Q: An aspartate on one strand of the target is hydrogen-bonded by a run of consecutive nanobody residues. The target is a polymerase beta nucleotidyltransferase domain-containing protein from the Patescibacteria group.

Target: MKTNPLSKYQDKISELAQKHHISYLALFGSHARGEAKQDSDIDLLVDFKRTPDLIELYDAEQDYARLLKKDLDFVTVGGLNKYIKPYILPDLITLYGTRPTSIS

Starting nanobody: EVQLVESGGGQVETGGSLRLSCQASGSTLRIYLSAWFRQRPGKEREFVATIFSASGYTTYGSSVKGRFTISRDNAKSTVYLQMNSLKPEDTAVYYCYANQYLPESWGQGTQVTVSS

Predicted structure:
């Protein structure tokens, strides 16, 4: 069972997800694997209810960066290369919403 | 649009080392991840290694884990692949890859040949 290292932020994470029309948000990388160092930045996988433009995406990323006080890799589900997926998907920890069927 | 240029390929004997470089130019803003892929003779292109831009998180294909290391130098807009303990089966064209949210970019490839 994977624990959510960001659980103390859950109310704010959900608030931002609703604000930005996010359908799915998940943690991956070193924080999801429990291998993060104190200065490790955060890897997030995100899906939106509708495709955002670049400004909308940037605004969402910045809101989460301010909340978490870290730089982020803010990677969209649609932007995730199919050959890279197998190395990311097993470690996902859901932060908000429902995992889309395209990455089930 | 970003343009990727690989270098550092060549011939090396089994057990040897090579360091590949991938220099990005053009519109390099918001590269979220970089990667190396390879295509061995008669095979499909396969994943070698990736590095995420903010976190520096890395993953490796199983056939190269422990022997290859991906790294980057943000000041030079360059991603590296250090290849150690090379084997004849590592002979391939190696491709650099970058993802900028929507568009992905590929280099033209650099040949690595490992002789017995």

How should I read the trials?

A: Every structure and binding change here is a computed prediction, not a measurement. Numbering is sequential along each chain, making that aspartate Asp73. Each trial edits the incumbent, the best binder so far.

Q: Will tyrosine 32 to tryptophan with alanine 35 to leucine let the binder engage the target more strongly?

A: No, less strongly, by prediction. In CDR1, Tyr32 only grazes the target's Leu57, Asp73 and Phe74, and Ala35 its Ile84. Larger side chains may not fit, but the variant has no reliable pose to confirm that.

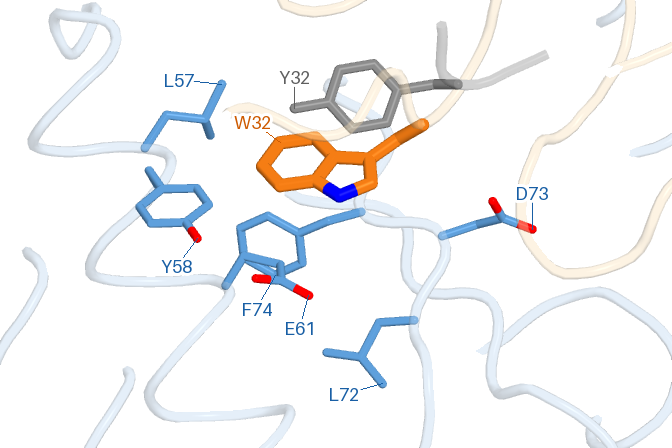
Tyrosine 32 to tryptophan, with the old side chain gray, the new one orange, and target residues including Leu57, Asp73 and Phe74 blue. These views use one predicted model apiece and draw its polar contacts as dashes; only those that persist from model to model count as bonds in the text.

Q: Would asparagine 99 to threonine with glutamate 104 to aspartate be a gain or a loss?

A: A predicted loss. In CDR3, Asn99 hydrogen-bonds to the target's Gly79 backbone, and Glu104 to its Asn81. Both replacements merely brush those partners, probably because their polar groups fall short.

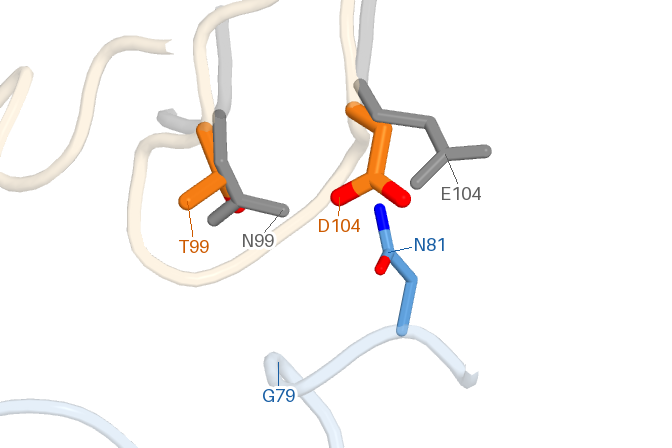
Asparagine 99 to threonine and glutamate 104 to aspartate, beside target Gly79 and Asn81.

Q: Is tyrosine 32 to phenylalanine with serine 53 to glutamate enhancing, neutral or detrimental for affinity?

A: Neutral, as modelled, so neither edit is kept. Phe32 settles against target Val75. In CDR2, Glu53 retains serine's hydrogen bond to target Asp73, which uses the binder's backbone and so can survive a side-chain swap.

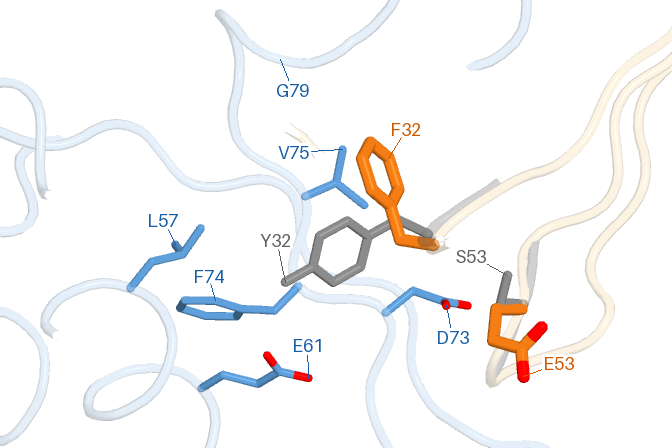
Tyrosine 32 to phenylalanine and serine 53 to glutamate, near target Asp73 and Val75.

Q: Which describes tyrosine 57 to tryptophan with tyrosine 97 to threonine: a stronger binder than the incumbent, or a weaker one?

A: A weaker one, by prediction. CDR2's Tyr57 lies against the target's Gly29 and Arg33, and CDR3's Tyr97 against its Asn81 and Ile84. Enlarging one ring or removing the other could be responsible; the new pose is uncertain.

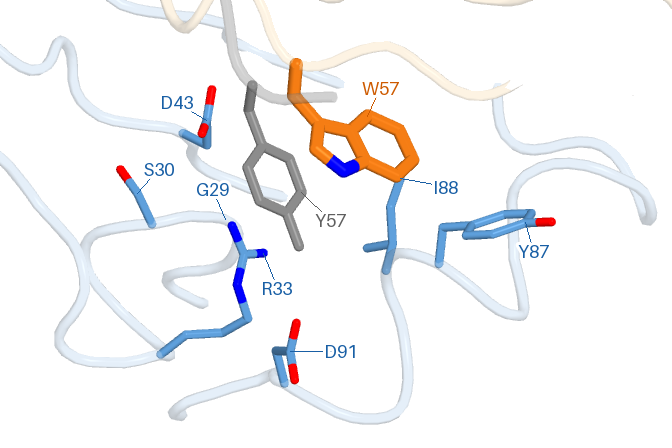
Tyrosine 57 to tryptophan, near target Gly29 and Arg33.

Q: Does alanine 54 to histidine with tyrosine 101 to leucine make a stronger or weaker binder?

A: Weaker, as computed. In CDR2, His54 keeps alanine's contacts with target Asp71, Leu72 and Asp73, adding Asp41. In CDR3, Leu101 keeps target Leu54 and Leu57 but loses Thr76. The shorter reach may matter, though neither edit is isolated.

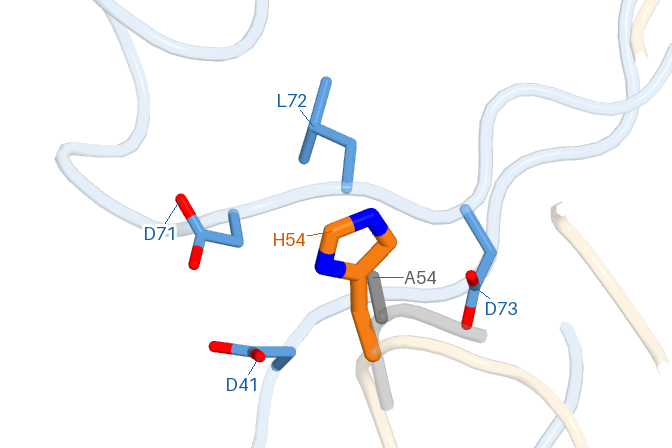
Alanine 54 to histidine, beside target Asp41, Asp71, Leu72 and Asp73.

Q: True or false: with phenylalanine 52 to leucine and asparagine 99 to glutamine, the binder no longer matches the incumbent.

A: True, it is predicted to bind less well. CDR2's Phe52 nestles among target Phe28, Asp73, Val75 and Ile88. Leucine may underfill that space, and the longer glutamine may misplace the bond to target Gly79. No trustworthy pose settles it.

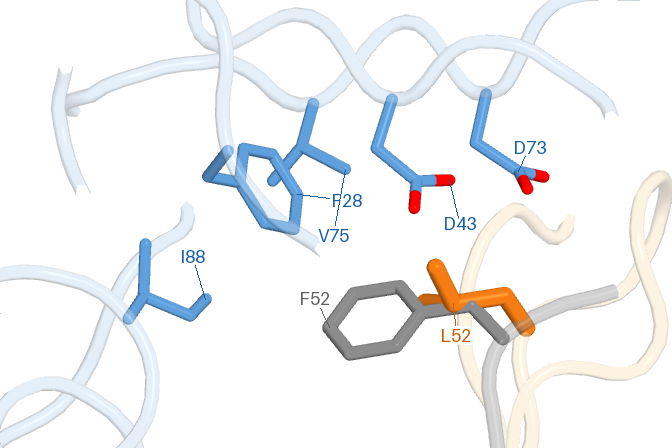
Phenylalanine 52 to leucine, among target Phe28, Asp73, Val75 and Ile88.

Q: Will phenylalanine 52 to tyrosine with threonine 59 to phenylalanine strengthen binding?

A: No, predicted binding is far weaker, without a dependable pose. Tyrosine may push a hydroxyl into Phe52's largely nonpolar surroundings. CDR2's Thr59 rests on target Tyr87, where a ring may be too bulky.

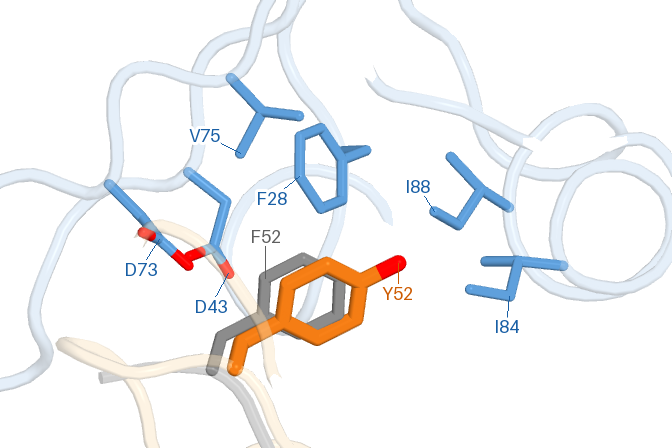
Phenylalanine 52 to tyrosine, near target Phe28, Asp73 and Val75.

Q: Would phenylalanine 52 to lysine with serine 53 to histidine be a gain or a loss?

A: A large predicted loss. Lysine puts a charge where the ring meets target Phe28 and Val75, and histidine might disturb the backbone bond to target Asp73. Both are inferences, since the variant cannot be placed reliably.

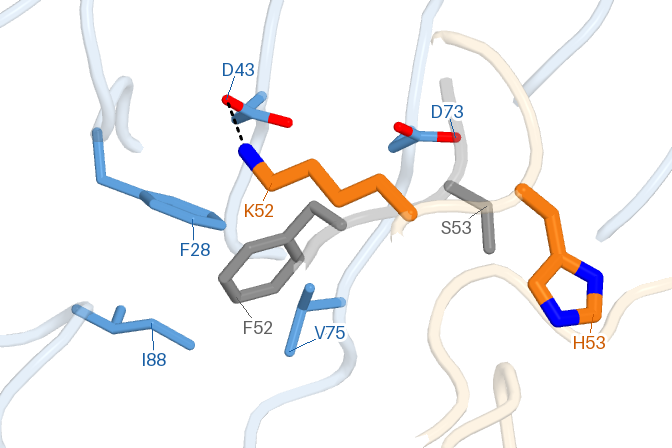
Phenylalanine 52 to lysine and serine 53 to histidine, near target Phe28, Asp43 and Asp73.

Q: How would you classify arginine 30 to leucine with tyrosine 101 to valine?

A: Strongly detrimental to predicted affinity. Leucine cannot replace the salt bridge from CDR1's Arg30 to target Glu61, and valine offers less surface than tyrosine for target Leu54, Leu57 and Thr76. The resulting contacts are unresolved.

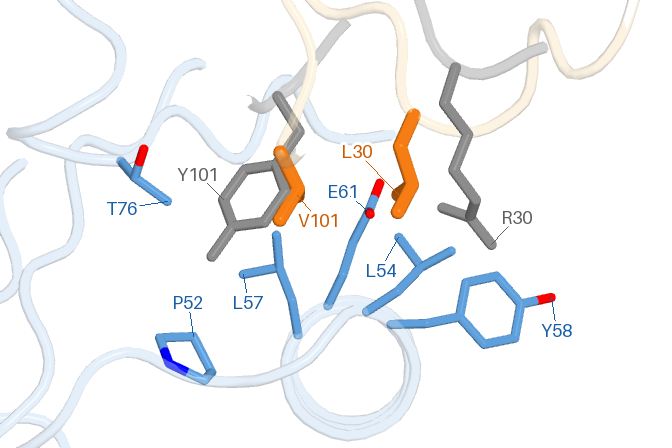
Arginine 30 to leucine and tyrosine 101 to valine, near target Leu54, Leu57, Glu61 and Thr76.

Q: Which describes threonine 59 to isoleucine with tyrosine 101 to arginine: a stronger binder or a weaker one?

A: A stronger one, by prediction, and it becomes the incumbent. Ile59 stays on target Tyr87. Arg101 keeps target Leu57 and trades Leu54 and Thr76 for a salt bridge to Glu61 and a hydrogen bond to the Phe74 backbone. Charge pairing and a greasier position 59 could both help. Elsewhere, binder Thr50 gains target Ile84, while binder Phe52 and Glu104 lose target Ile88 and Asn81, respectively.

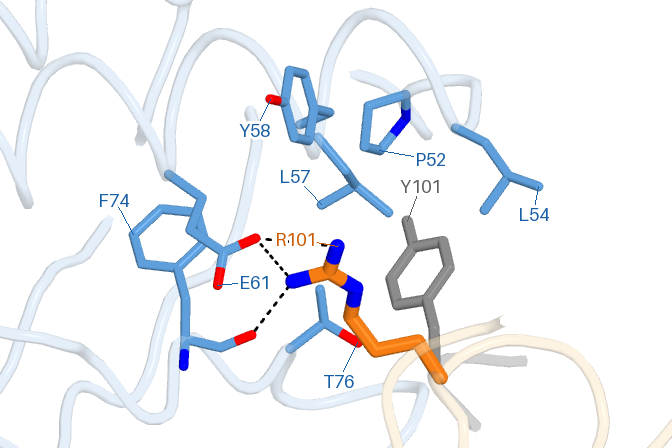
Tyrosine 101 to arginine, beside target Leu57, Glu61 and Phe74.

Q: Is the variant with tyrosine 32 to tryptophan and tyrosine 57 to proline stronger or weaker?

A: Far weaker, as modelled, with no credible pose. In the incumbent, Tyr32 hydrogen-bonds to target Glu61, while Tyr57 bonds to target Asp91 and covers Phe28, Gly29 and Arg33. Tryptophan may crowd its site, and proline removes an aromatic ring and may distort CDR2.

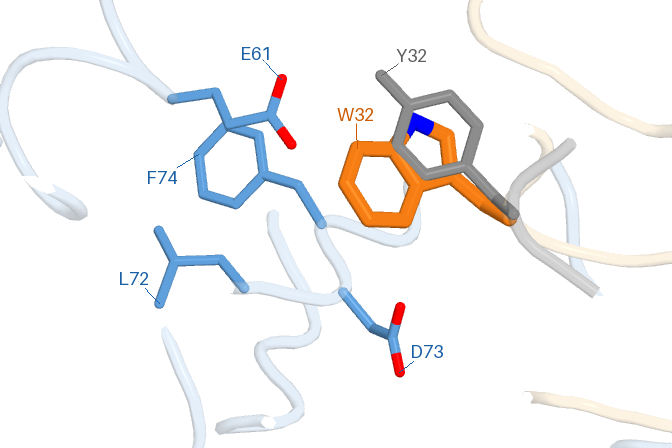
Tyrosine 32 to tryptophan, near target Glu61, Leu72, Asp73 and Phe74.

Q: True or false: with isoleucine 59 to leucine and asparagine 99 to tryptophan, the binder falls behind the incumbent.

A: False; it is predicted to bind better, and both edits carry forward. Leu59 still meets target Tyr87. Trp99 preserves the hydrogen bond to the target's Gly79 backbone while spreading over Val75, Gly79 and Leu80. Adding surface while keeping a donor plausibly helps, though leucine may contribute.

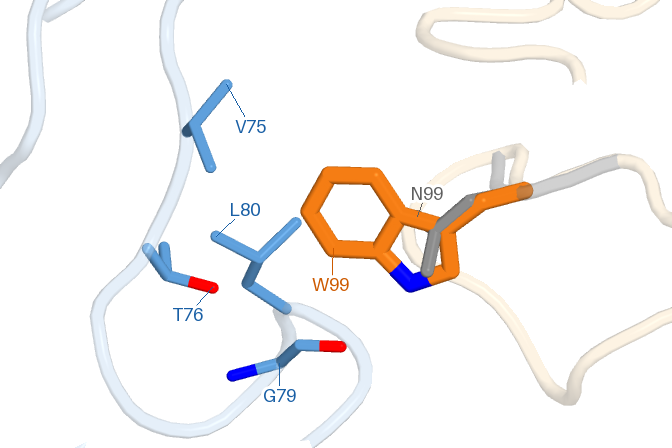
Asparagine 99 to tryptophan, beside target Val75, Gly79 and Leu80.

Q: Will tyrosine 57 to phenylalanine with leucine 102 to phenylalanine let the binder engage more strongly?

A: Yes, by prediction, giving a new incumbent. Phe57 keeps target Phe28, Gly29 and Arg33 but drops Ser30, and CDR3's Phe102 only skims target Leu54, which leucine rests against. Those contacts don't explain the gain. It may be indirect: binder Arg30 gains a salt bridge to target Asp71 and binder Phe47 reaches target Tyr83, although binder Ser55 leaves target Asp41.

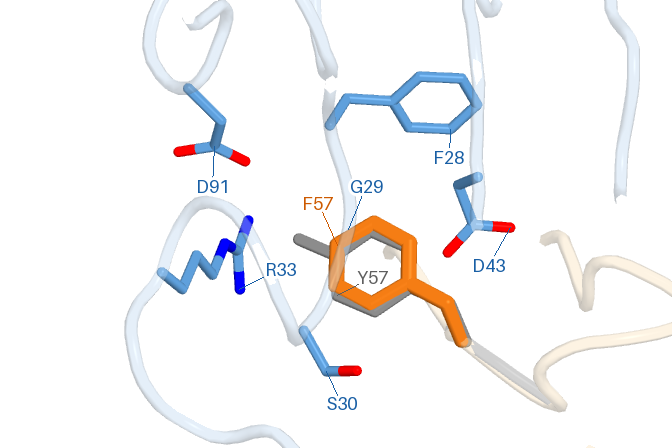
Tyrosine 57 to phenylalanine, beside target Phe28, Gly29, Ser30 and Arg33.

Q: Would phenylalanine 52 to valine with alanine 54 to isoleucine be a gain or a loss?

A: A large computed loss, with the pose in doubt. Valine probably cannot span target Phe28, Asp73 and Val75 as the ring does, and isoleucine may crowd alanine's place against target Asp71, Leu72 and Asp73.

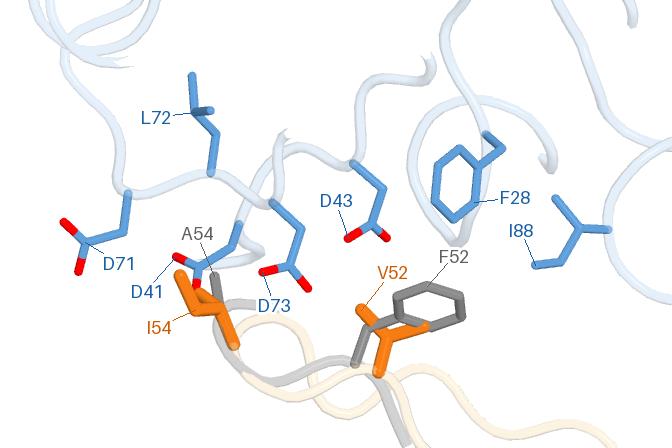
Phenylalanine 52 to valine and alanine 54 to isoleucine, near target Phe28, Asp71 and Asp73.

Q: Is phenylalanine 57 to tyrosine with arginine 101 to tyrosine enhancing, neutral or detrimental?

A: Detrimental, as predicted. Tyr57 touches the same residues as phenylalanine. Tyr101 regains target Leu54 and Thr76 and keeps the Phe74 bond, but forfeits the Glu61 salt bridge. Binder Arg30 also loses target Asp71, so reduced charge pairing is a plausible cause.

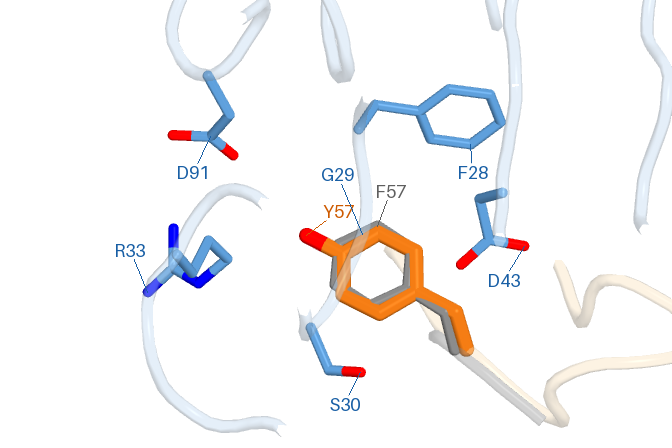
Phenylalanine 57 to tyrosine, beside target Phe28, Gly29 and Arg33.

Q: Which describes phenylalanine 57 to tyrosine with tryptophan 99 to alanine: a stronger binder or a weaker one?

A: A far weaker one, as modelled. Tyr57 exchanges target Phe28 for Ser30, and Ala99 makes no lasting contact. Binder Tyr32 leaves target Glu61 for Val75 and Gly79, and binder Arg30 loses its bridges to target Asp71 and Asp73. The previous trial shares Tyr57 and suffers less, which points toward the missing tryptophan.

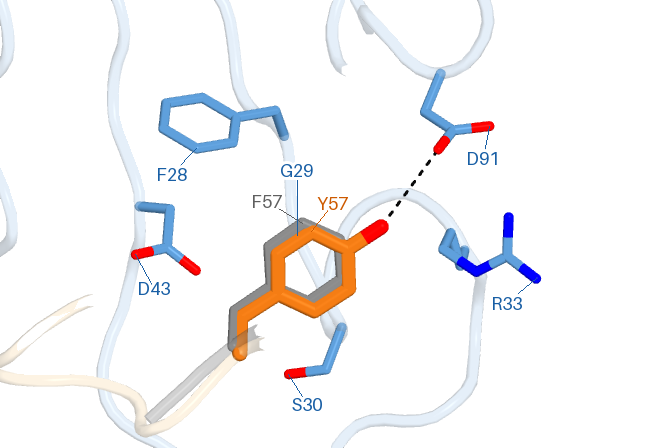
Phenylalanine 57 to tyrosine, beside target Gly29, Ser30 and Arg33.

Q: Is the variant with phenylalanine 52 to methionine and leucine 59 to phenylalanine stronger or weaker?

A: Far weaker, by prediction. Met52 keeps target Phe28 and Asp73 but swaps nonpolar Val75 for charged Asp43, probably a poorer match. Phe59 adds target Ile88 to Tyr87, yet the binder's framework residues Phe37 and Phe47 lose target Asn81 and Tyr83, respectively, suggesting a shifted fit.

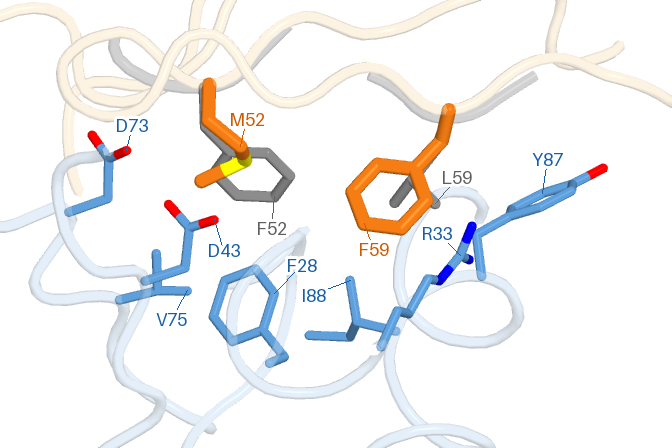
Phenylalanine 52 to methionine and leucine 59 to phenylalanine, near target Phe28, Asp43, Val75 and Tyr87.

Q: True or false: with serine 55 to glycine and tyrosine 97 to arginine, the binder no longer binds as well.

A: True, predicted binding drops sharply, and no clear pose emerges. CDR2's Ser55 hydrogen-bonds to target Asp43 and Asp73 through a hydroxyl that glycine lacks. Arginine also replaces the ring against target Asn81 with a flexible, charged chain. Either could hurt.

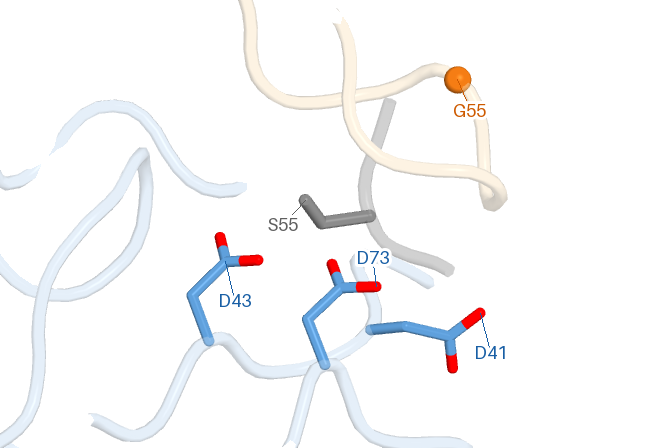
Serine 55 to glycine, laid onto the incumbent's pose beside target Asp41, Asp43 and Asp73.

Q: Will serine 55 to histidine with leucine 59 to glutamine strengthen binding?

A: No, it is expected to be far weaker. Histidine may be too large for serine's place by target Asp43 and Asp73, and glutamine brings a polar group to target Tyr87. The pose is too uncertain to tell.

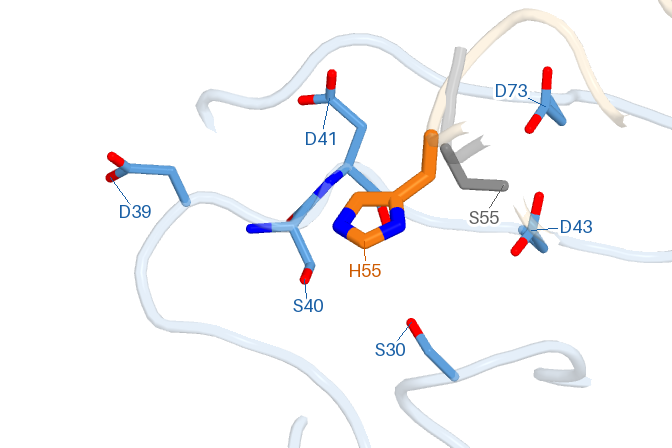
Serine 55 to histidine, laid onto the incumbent's pose beside target Asp41, Asp43 and Asp73.

Q: Which design comes out best overall?

A: The one combining tyrosine 57 to phenylalanine, threonine 59 to leucine, asparagine 99 to tryptophan, tyrosine 101 to arginine and leucine 102 to phenylalanine. It is predicted to bind far better than the start, with a confidently modelled interface.

Final nanobody: EVQLVESGGGQVETGGSLRLSCQASGSTLRIYLSAWFRQRPGKEREFVATIFSASGFTLYGSSVKGRFTISRDNAKSTVYLQMNSLKPEDTAVYYCYAWQRFPESWGQGTQVTVSS

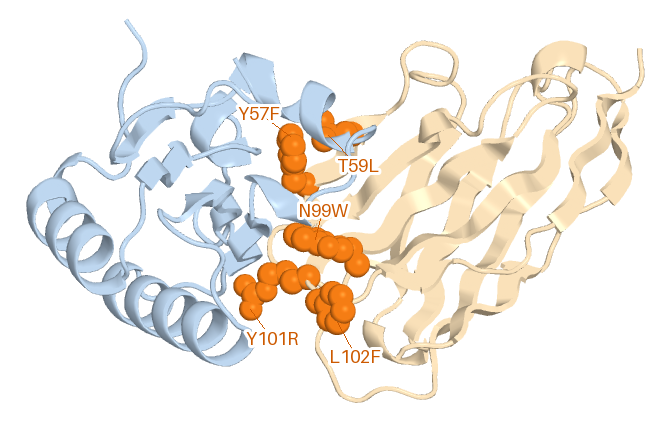
The final complex, with the target pale blue, the binder pale orange and side chains that differ from the start as orange spheres.

Q: What does this target want from a binder?

A: The predictions favor a CDR2 whose backbone at positions 53 to 55 grips target Asp73, with a small hydroxyl at 55 also reaching target Asp43. Beside it, they favor Phe52 against target Phe28 and Val75; every variant replacing it fares worse.

For the target's acidic Glu61, Asp71 and Asp73, they favor binder arginines at 30 and 101, with Tyr32 also bonding to Glu61. Elsewhere they favor hydrophobic cover: Trp99 over the target's Val75, Gly79 and Leu80, Phe57 by its Phe28 and Arg33, aliphatic Leu59 on its Tyr87, and the unedited framework Phe37 and Phe47 on its Tyr83 and Ile84.

They disfavor variants with tryptophan at binder position 32, tryptophan or proline at 57, phenylalanine or glutamine at 59, a small residue at 99, or a replacement for Ser55 or Tyr97. Because the edits come in pairs, each single-position preference remains an inference.